# Shaping a minibinder against a rubrerythrin-domain protein

The target was the rubrerythrin diiron-binding domain-containing protein from Clostridia.

Target sequence: MWHLSLFEPGELVRIAMELEKRGVTLYRQLAQKTVSSPVKDLLELLASEEEQHQLDFAALGGDFEPVDPRESYSGEYLDYVRSLVETHIFNDLVLLERMVSEAQTEKEVLRLAARLEKETILFFISMGHVIKPEKRQVVDDLIAQEEGHLAKIGRLLKEIR

Starting binder: MSDYDEYLKVVKEIRALREELDELEENGDEEDIEEVKKEIEELYKKAKDLMKKNPGDPRFGRQAKNFLEAIEVFYLEDN

Structure prediction before any mutation:
Amino acid sequence: MWHLSLFEPGELVRIAMELEKRGVTLYRQLAQKTVSSPVKDLLELLASEEEQHQLDFAALGGDFEPVDPRESYSGEYLDYVRSLVETHIFNDLVLLERMVSEAQTEKEVLRLAARLEKETILFFISMGHVIKPEKRQVVDDLIAQEEGHLAKIGRLLKEIR
Amino acid sequence: MSDYDEYLKVVKEIRALREELDELEENGDEEDIEEVKKEIEELYKKAKDLMKKNPGDPRFGRQAKNFLEAIEVFYLEDN
Repeated sequence: MWHLSLFEPGELVRIAMELEKRGVTLYRQLAQKTVSSPVKDLLELLASEEEQHQLDFAALGGDFEPVDPRESYSGEYLDYVRSLVETHIFNDLVLLERMVSEAQTEKEVLRLAARLEKETILFFISMGHVIKPEKRQVVDDLIAQEEGHLAKIGRLLKEIR
Repeated sequence: MSDYDEYLKVVKEIRALREELDELEENGDEEDIEEVKKEIEELYKKAKDLMKKNPGDPRFGRQAKNFLEAIEVFYLEDN
């Protein structure tokens, strides 16, 4: 479980990579318990794309330069980002495992996946405000991909009666 | 202001409403939920029109398509 009591902008990249790792684990666990081929195939696709996000962040590792708070944002904004991390569904592994076990129907599985995508989008949007402007395009591209994931989940939810 | 600048303002409003709606759906009144959904639908139509007016503009590429599709499938009335 993360606590950002001493927030440093470089930790955001580390946390983003860990969120992607936990996403891969979650989607594969949900895929293993899912019988439906369309839902299972989507979850495996999402896991594969989350693995690619880890590679994308690793390629950027040294390129994220923290924004000096004196130059850009008040401590209140960094406290908000810290709060997003601390309340993220992946920050509490005990809660996450309970939510996975409680998701019994395909709709419940897809709703959990959608919640993950929404919370990750909020984190990436907030991260984009504290990185160098010239590197924000990478974060914007990740946000676009996560929105695409959310659209795919939603489409499958509409197909399930 | 360009169509893309207007699109970005609309997107910002939709993202704020999406966050409000997610909070309301956990603990909110159904009447408030429906009101926020109507606001999202109006802004979605505006953003969609701006995108359709600019079919060759790369700024309205994959990111705009994915965003509007996610809004359509999760926050608009079932069709």

None of these binders was made or assayed, so every structure and outcome here is a prediction.

## Helix 3 and helix 1 of the binder

Round 1 tried p.Glu69Ser in binder helix 3, and predicted binding was reduced. The glutamate had rested against target Ala151 and formed a salt bridge with Arg155. The variant could not be placed reliably, but a short, neutral serine presumably gave up that charge pairing.

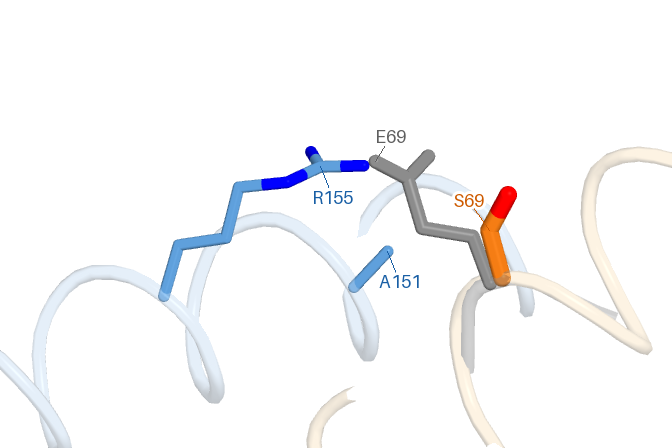
The edit p.Glu69Ser beside target Ala151 and Arg155, with the old side chain gray, the new one orange and target residues blue. Here and below, any dashes link polar atoms that lie close in one sampled model; only those that persist from model to model count as bonds in the text.

In round 2, p.Phe74Met, also in helix 3, improved predicted binding and was kept. Phenylalanine had touched target Ala114, Leu150, Ile153, Gly154 and Leu157, and methionine retained Leu150, Gly154 and Leu157. Perhaps a flexible chain fitted this nonpolar patch more comfortably than a rigid ring.

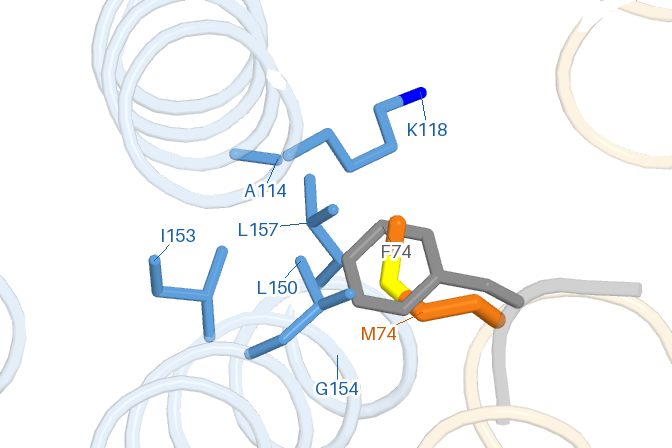
The edit p.Phe74Met among target Ala114, Leu150, Ile153, Gly154 and Leu157.

Round 3 moved to helix 1 with p.Glu19Val, which left predicted binding unchanged and was set aside. Both side chains lay against target Leu122, so the charge seemed to matter little in this setting.

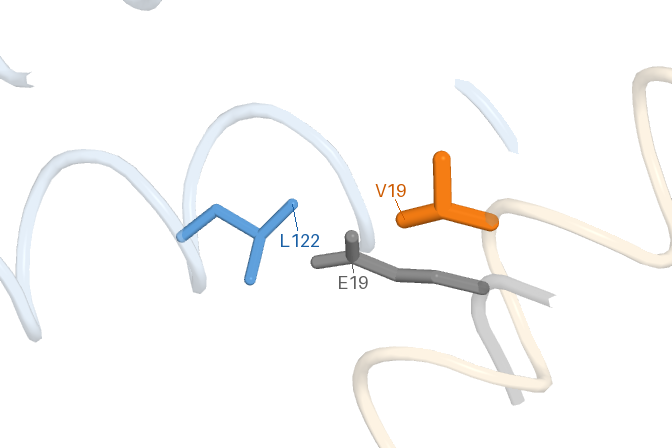
The edit p.Glu19Val beside target Leu122.

Next door, round 4's p.Arg18Trp scored below the best design so far. Tryptophan kept arginine's contact with target Lys118 and added Ile121 and Leu150, but lost the salt bridge to Glu147. The extra nonpolar contact apparently did not repay the lost charge or the added bulk.

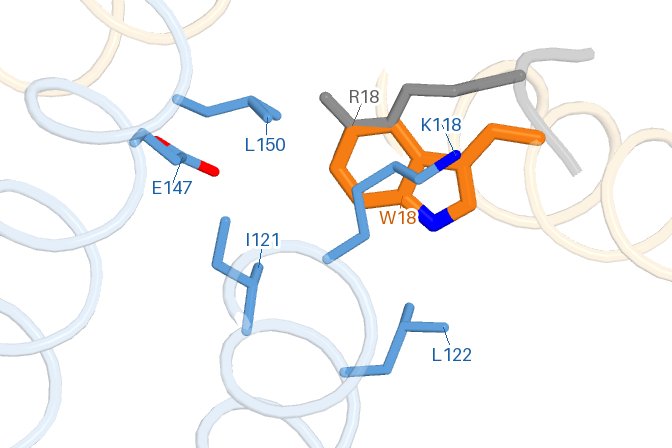
The edit p.Arg18Trp with target Lys118, Ile121, Glu147 and Leu150.

Round 5 combined p.Arg15Met in helix 1 with p.Asn66Glu and p.Glu72Arg in helix 3. By the model, this variant was far less likely to bind. Binder Arg15 had paired with target Glu147, binder Asn66 had hydrogen-bonded to the target's Ala144 backbone, and binder Glu72 had grazed target Lys158. With no dependable structure for the variant, no single edit could be blamed.

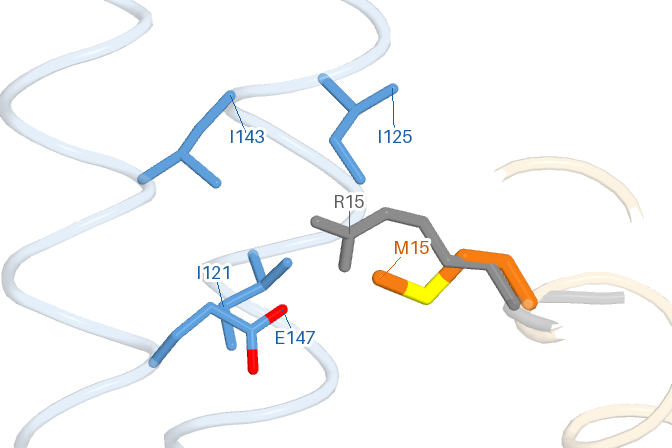
The edit p.Arg15Met, overlaid on the earlier pose, near target Ile121, Ile125, Ile143 and Glu147.

## Along helix 1

Round 6 brought p.Asp22Tyr, which improved predicted binding and was carried forward. Aspartate had formed a salt bridge with target Lys118, whereas tyrosine hydrogen-bonded to Glu119 and leaned on Leu122. A ring with a polar tip plausibly suited this mixed surface. Elsewhere, binder Glu19 gained contact with target Tyr80, although binder Arg15 lost its bridge to target Glu147.

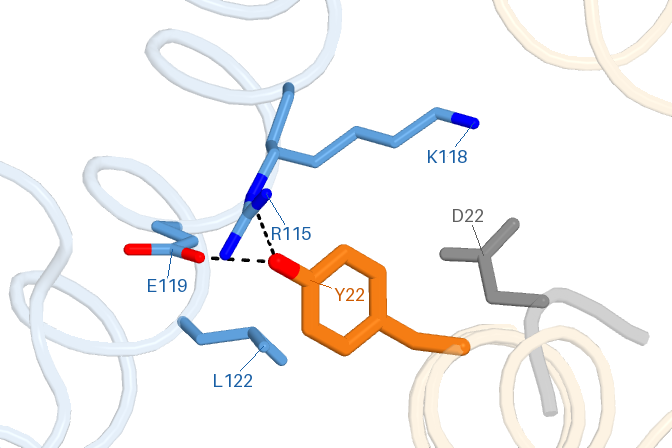
The edit p.Asp22Tyr with target Arg115, Lys118, Glu119 and Leu122.

Round 7 tried p.Glu19Val again, and predicted binding was sharply reduced. By now the glutamate was hydrogen-bonded to target Tyr80 as well as touching Leu122. Valine could not supply that bond, which may explain the new cost, though the variant's placement was uncertain.

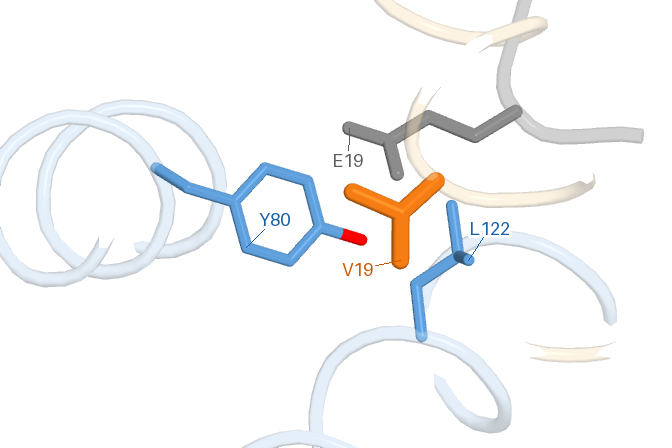
The edit p.Glu19Val beside target Tyr80 and Leu122.

Round 8 put together p.Arg18Ser, p.Glu19Val and p.Glu26Lys. The result scored above the best design so far, and all three edits were kept. The binder shifted on the target. Its Ser18 gave up the bridge to target Glu147 and only brushed Leu122, while its Val19 lost the hydrogen bond but settled against target Tyr80 and Ile125. Binder Lys26, replacing a glutamate with no lasting contact, hydrogen-bonded to target Ser83 and Thr87.

Binder Tyr22 also switched its hydrogen bond to target Thr87, and binder Arg15 regained target Glu147. So the valine that had been costly alone was accommodated in company, possibly through the new pose, although neither companion edit was tested separately.

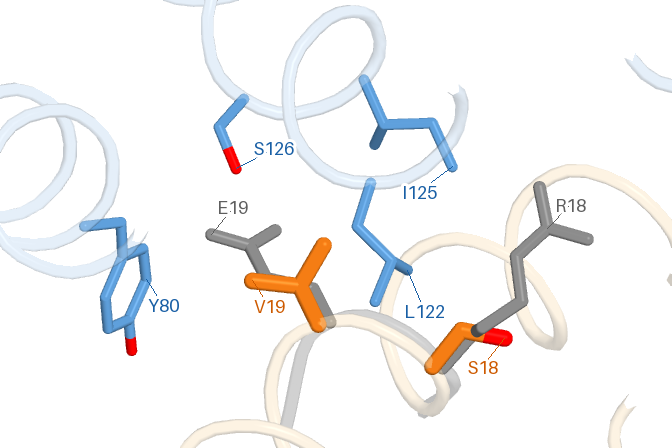
The edits p.Glu19Val and p.Arg18Ser, with the old binder overlaid on the new pose, near target Tyr80, Leu122, Ile125 and Ser126.

## Around target Tyr80 and Glu147

In round 9, p.Ser18Lys in helix 1 came with p.Phe67His and p.Glu69Met in helix 3, and a much weaker binder was expected. The original residues had met target Leu122, Glu147 and Arg155, respectively. No trustworthy pose emerged. Losing the Arg155 salt bridge may have contributed, echoing round 1.

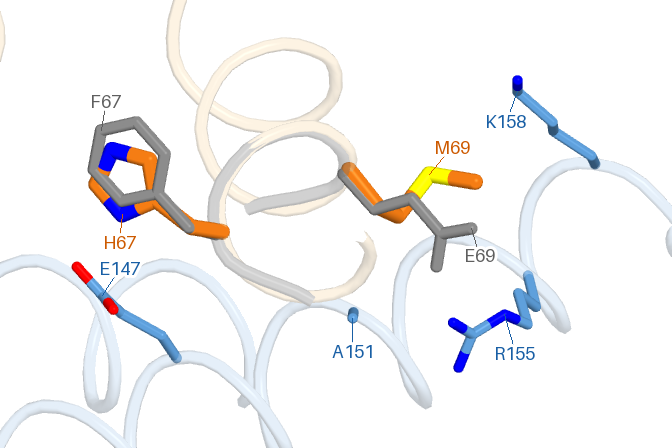
The edits p.Glu69Met and p.Phe67His with target Glu147, Ala151, Arg155 and Lys158.

Round 10's p.Glu23Leu, in helix 1, made no clear difference to predicted binding and was not kept. Leucine stayed against target Tyr80 and Ser83 without glutamate's hydrogen bond to the serine, and binder Lys26 lost a bond there too. New contacts nearby, such as binder Val19 with target Leu122, may have compensated.

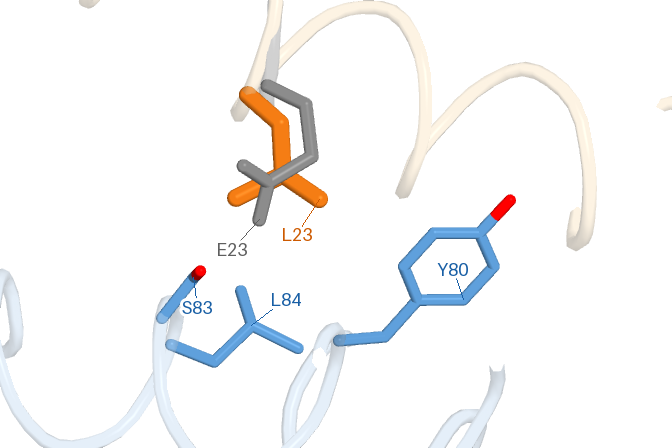
The edit p.Glu23Leu beside target Tyr80, Ser83 and Leu84.

With p.Val19Tyr in round 11, predicted binding was reduced. Tyrosine kept valine's contacts with target Tyr80 and Ile125 and reached Tyr77, Ser126 and His129 as well. The contacts did not explain the decline.

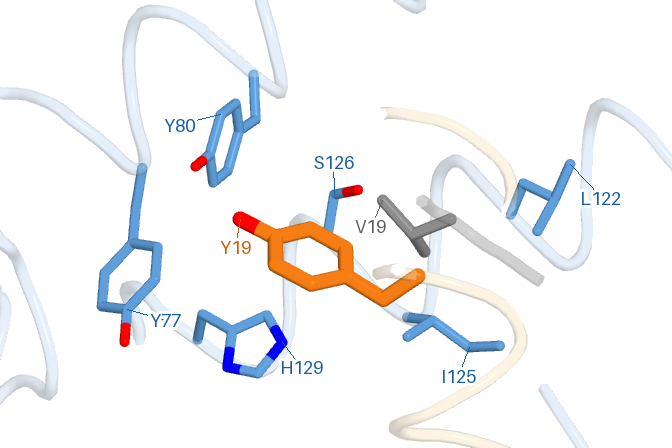
The edit p.Val19Tyr among target Tyr77, Tyr80, Ile125, Ser126 and His129.

Round 12 joined p.Lys26Leu, p.Asn66Tyr and p.Phe67Leu, and scored far below the best design so far. Binder Leu26 lost the hydrogen bonds to target Ser83 and Thr87 and scarcely reached them. Binder Tyr66 extended beyond target Gly148 and Ala151 to Lys152 and Arg155, while binder Leu67 stayed on target Glu147. The missing bonds were a plausible cause, but were not isolated.

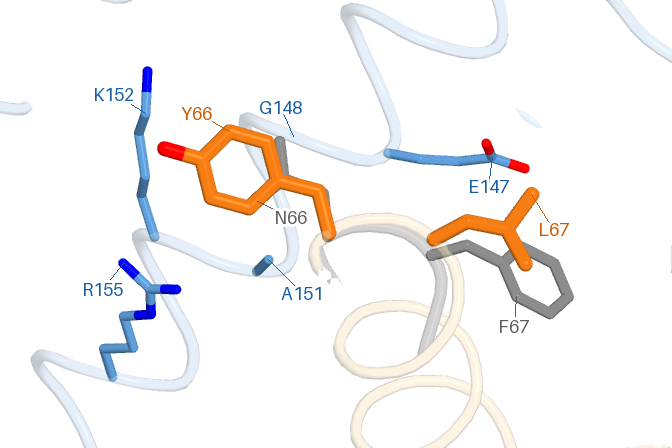
The edits p.Asn66Tyr and p.Phe67Leu with target Glu147, Gly148, Ala151, Lys152 and Arg155.

Round 13 introduced p.Val19Asn, p.Glu23Phe and p.Tyr75Arg, and the model found binding less likely. Binder Asn19 exchanged contact with target Tyr80 for a hydrogen bond to Ser126. Binder Phe23 touched target Tyr80 and Ser83 but lacked glutamate's hydrogen bond. In helix 3, Arg75 lost the tyrosine's contact with target Lys118, perhaps because like charges repel.

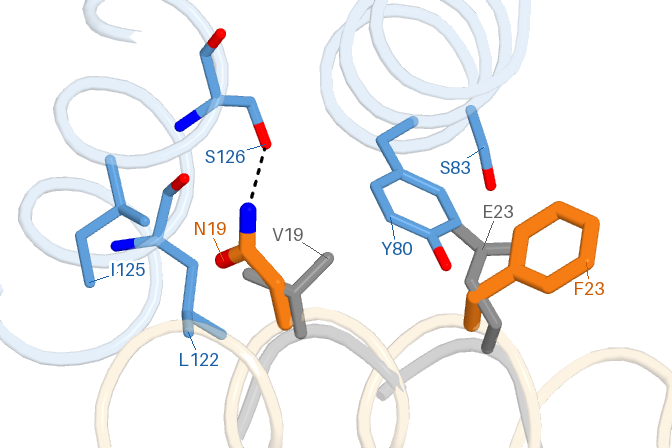
The edits p.Val19Asn and p.Glu23Phe near target Tyr80, Ser83, Ile125 and Ser126.

## The target's charged side chains and their surroundings

Round 14 placed p.Arg62Glu, p.Phe67Arg and p.Tyr75Glu in helix 3. Predicted binding was essentially unchanged, and they were left behind. Binder Glu62 turned a like-charge encounter with target Arg155 into a salt bridge, while binder Arg67 and Glu75 replaced ring contacts with bridges to target Glu147 and Lys118, respectively. Charges must shed water to pair, which may have cancelled the benefit.

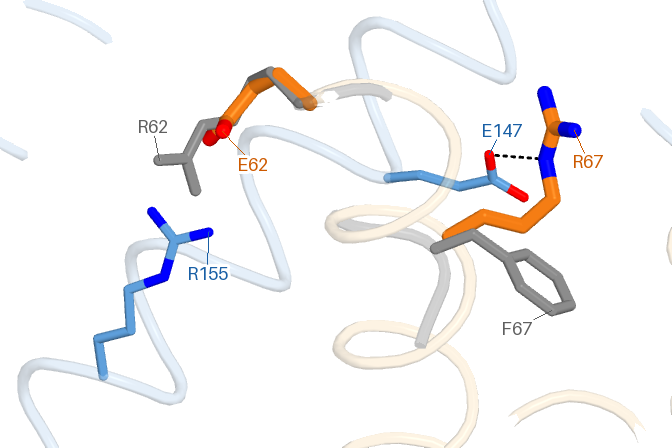
The edits p.Phe67Arg and p.Arg62Glu with target Glu147 and Arg155.

Round 15 tested p.Arg15Ile in helix 1, and predicted binding was greatly reduced. Arginine had lain along target Ile125 while pairing with Glu147. The variant had no reliable placement, and isoleucine probably lacked the reach and charge to do both jobs.

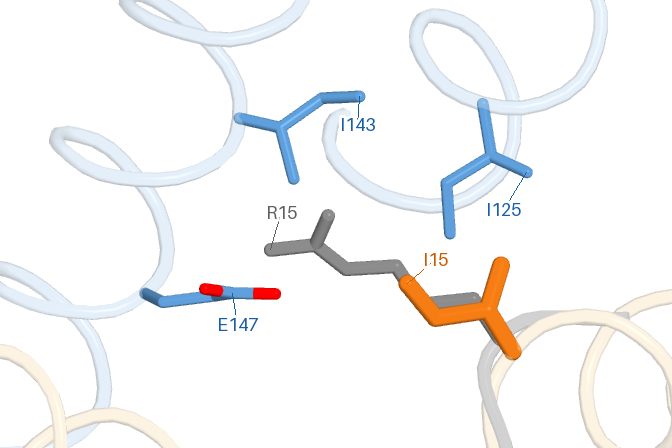
The edit p.Arg15Ile, overlaid on the earlier pose, near target Ile125, Ile143 and Glu147.

In round 16, p.Ser18Asp, p.Val19Ala and p.Asn66Glu made binding far less likely, by the model. Binder Ser18 had skimmed target Leu122, binder Val19 had met target Tyr80 and Ile125, and binder Asn66 had sat on target Gly148 and Ala151. The new arrangement was unresolved. Alanine may have filled too little space, or the added acids may have been repelled by target Glu147.

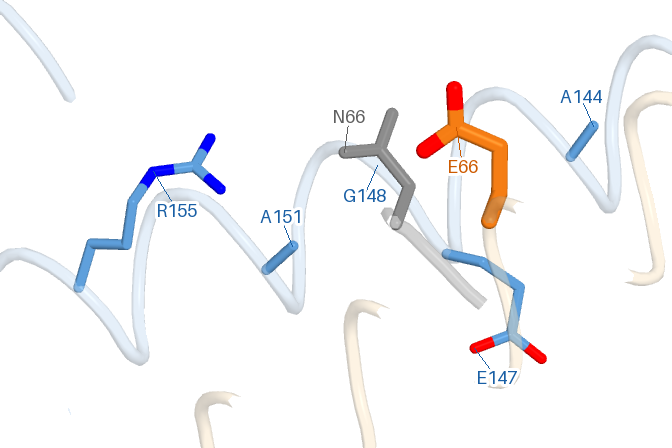
The edit p.Asn66Glu among target Ala144, Glu147, Gly148, Ala151 and Arg155.

Round 17 visited helix 2 with p.Met51Phe, which scored about level with the best design so far and was dropped. Neither side chain made a lasting contact with the target.

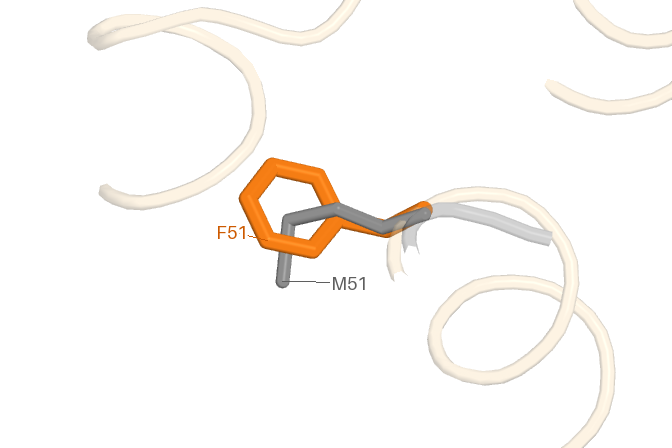
The edit p.Met51Phe, with no target residue close enough to draw.

Round 18's p.Glu69Asp left predicted binding unchanged and was not adopted. The shorter acid preserved both the contact with target Ala151 and the bridge to Arg155. Set beside the serine of round 1, this suggested that charge mattered more here than length.

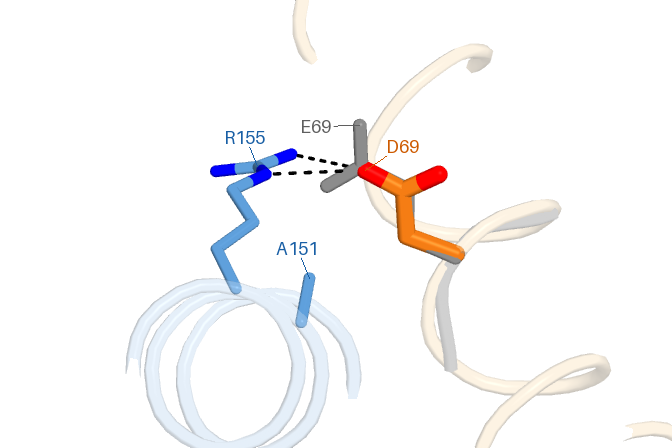
The edit p.Glu69Asp beside target Ala151 and Arg155.

Round 19 combined p.Tyr22Phe, p.Asn66Gln and p.Ala70Ile, and the variant was expected to be a far weaker binder. Its position on the target was uncertain. Phenylalanine lacked the hydroxyl that had bonded to target Thr87. The other edits added bulk where binder Asn66 had met target Gly148 and Ala151, and binder Ala70 had met target Glu147 and Leu150. Either the lost bond or crowding could have been responsible.

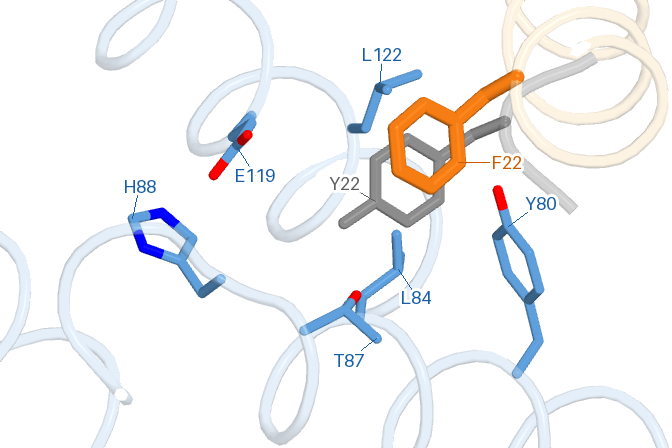
The edit p.Tyr22Phe near target Tyr80, Leu84, Thr87 and Leu122.

## The whole interface

The best design overall came from round 8 and carried p.Arg18Ser, p.Glu19Val, p.Asp22Tyr, p.Glu26Lys and p.Phe74Met. Its predicted binding was greatly improved over the start, and its interface was modelled with confidence.

Final binder: MSDYDEYLKVVKEIRALSVELYELEKNGDEEDIEEVKKEIEELYKKAKDLMKKNPGDPRFGRQAKNFLEAIEVMYLEDN

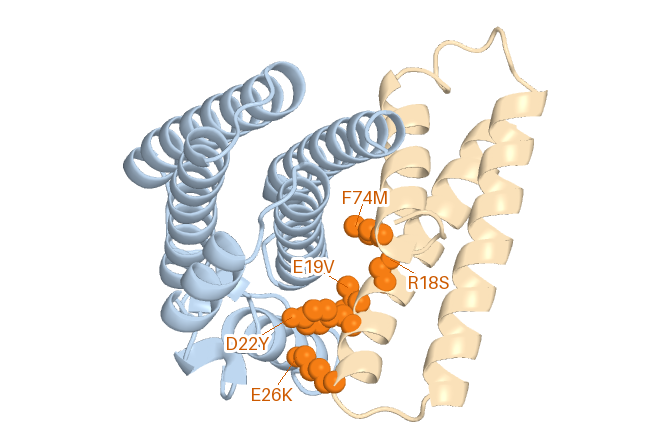
The final complex, with the target pale blue, the binder pale orange and side chains that differ from the start as orange spheres.

So what did this target want? On binder helix 1, the predictions favored a long, positive Arg15 spanning target Ile125 and Glu147, and a Tyr22 whose ring met target Leu84 and Leu122 while its hydroxyl reached Thr87. They also favored, as a set, a small Ser18, a compact Val19 and a Lys26 donating hydrogen bonds to target Ser83 and Thr87.

On binder helix 3, they favored an acid at position 69 facing target Arg155, and a flexible, nonpolar Met74 against target Lys118, Ile121 and Leu150. Binder Asn66 and Ala70 seemed safest left alone, though they were only ever changed alongside other residues.

The predictions argued against large rings at binder positions 18 and 19, and against removing the charge at 15 or 69. Neither extra salt bridges nor a wider spread of contacts was enough, by itself, to improve predicted binding.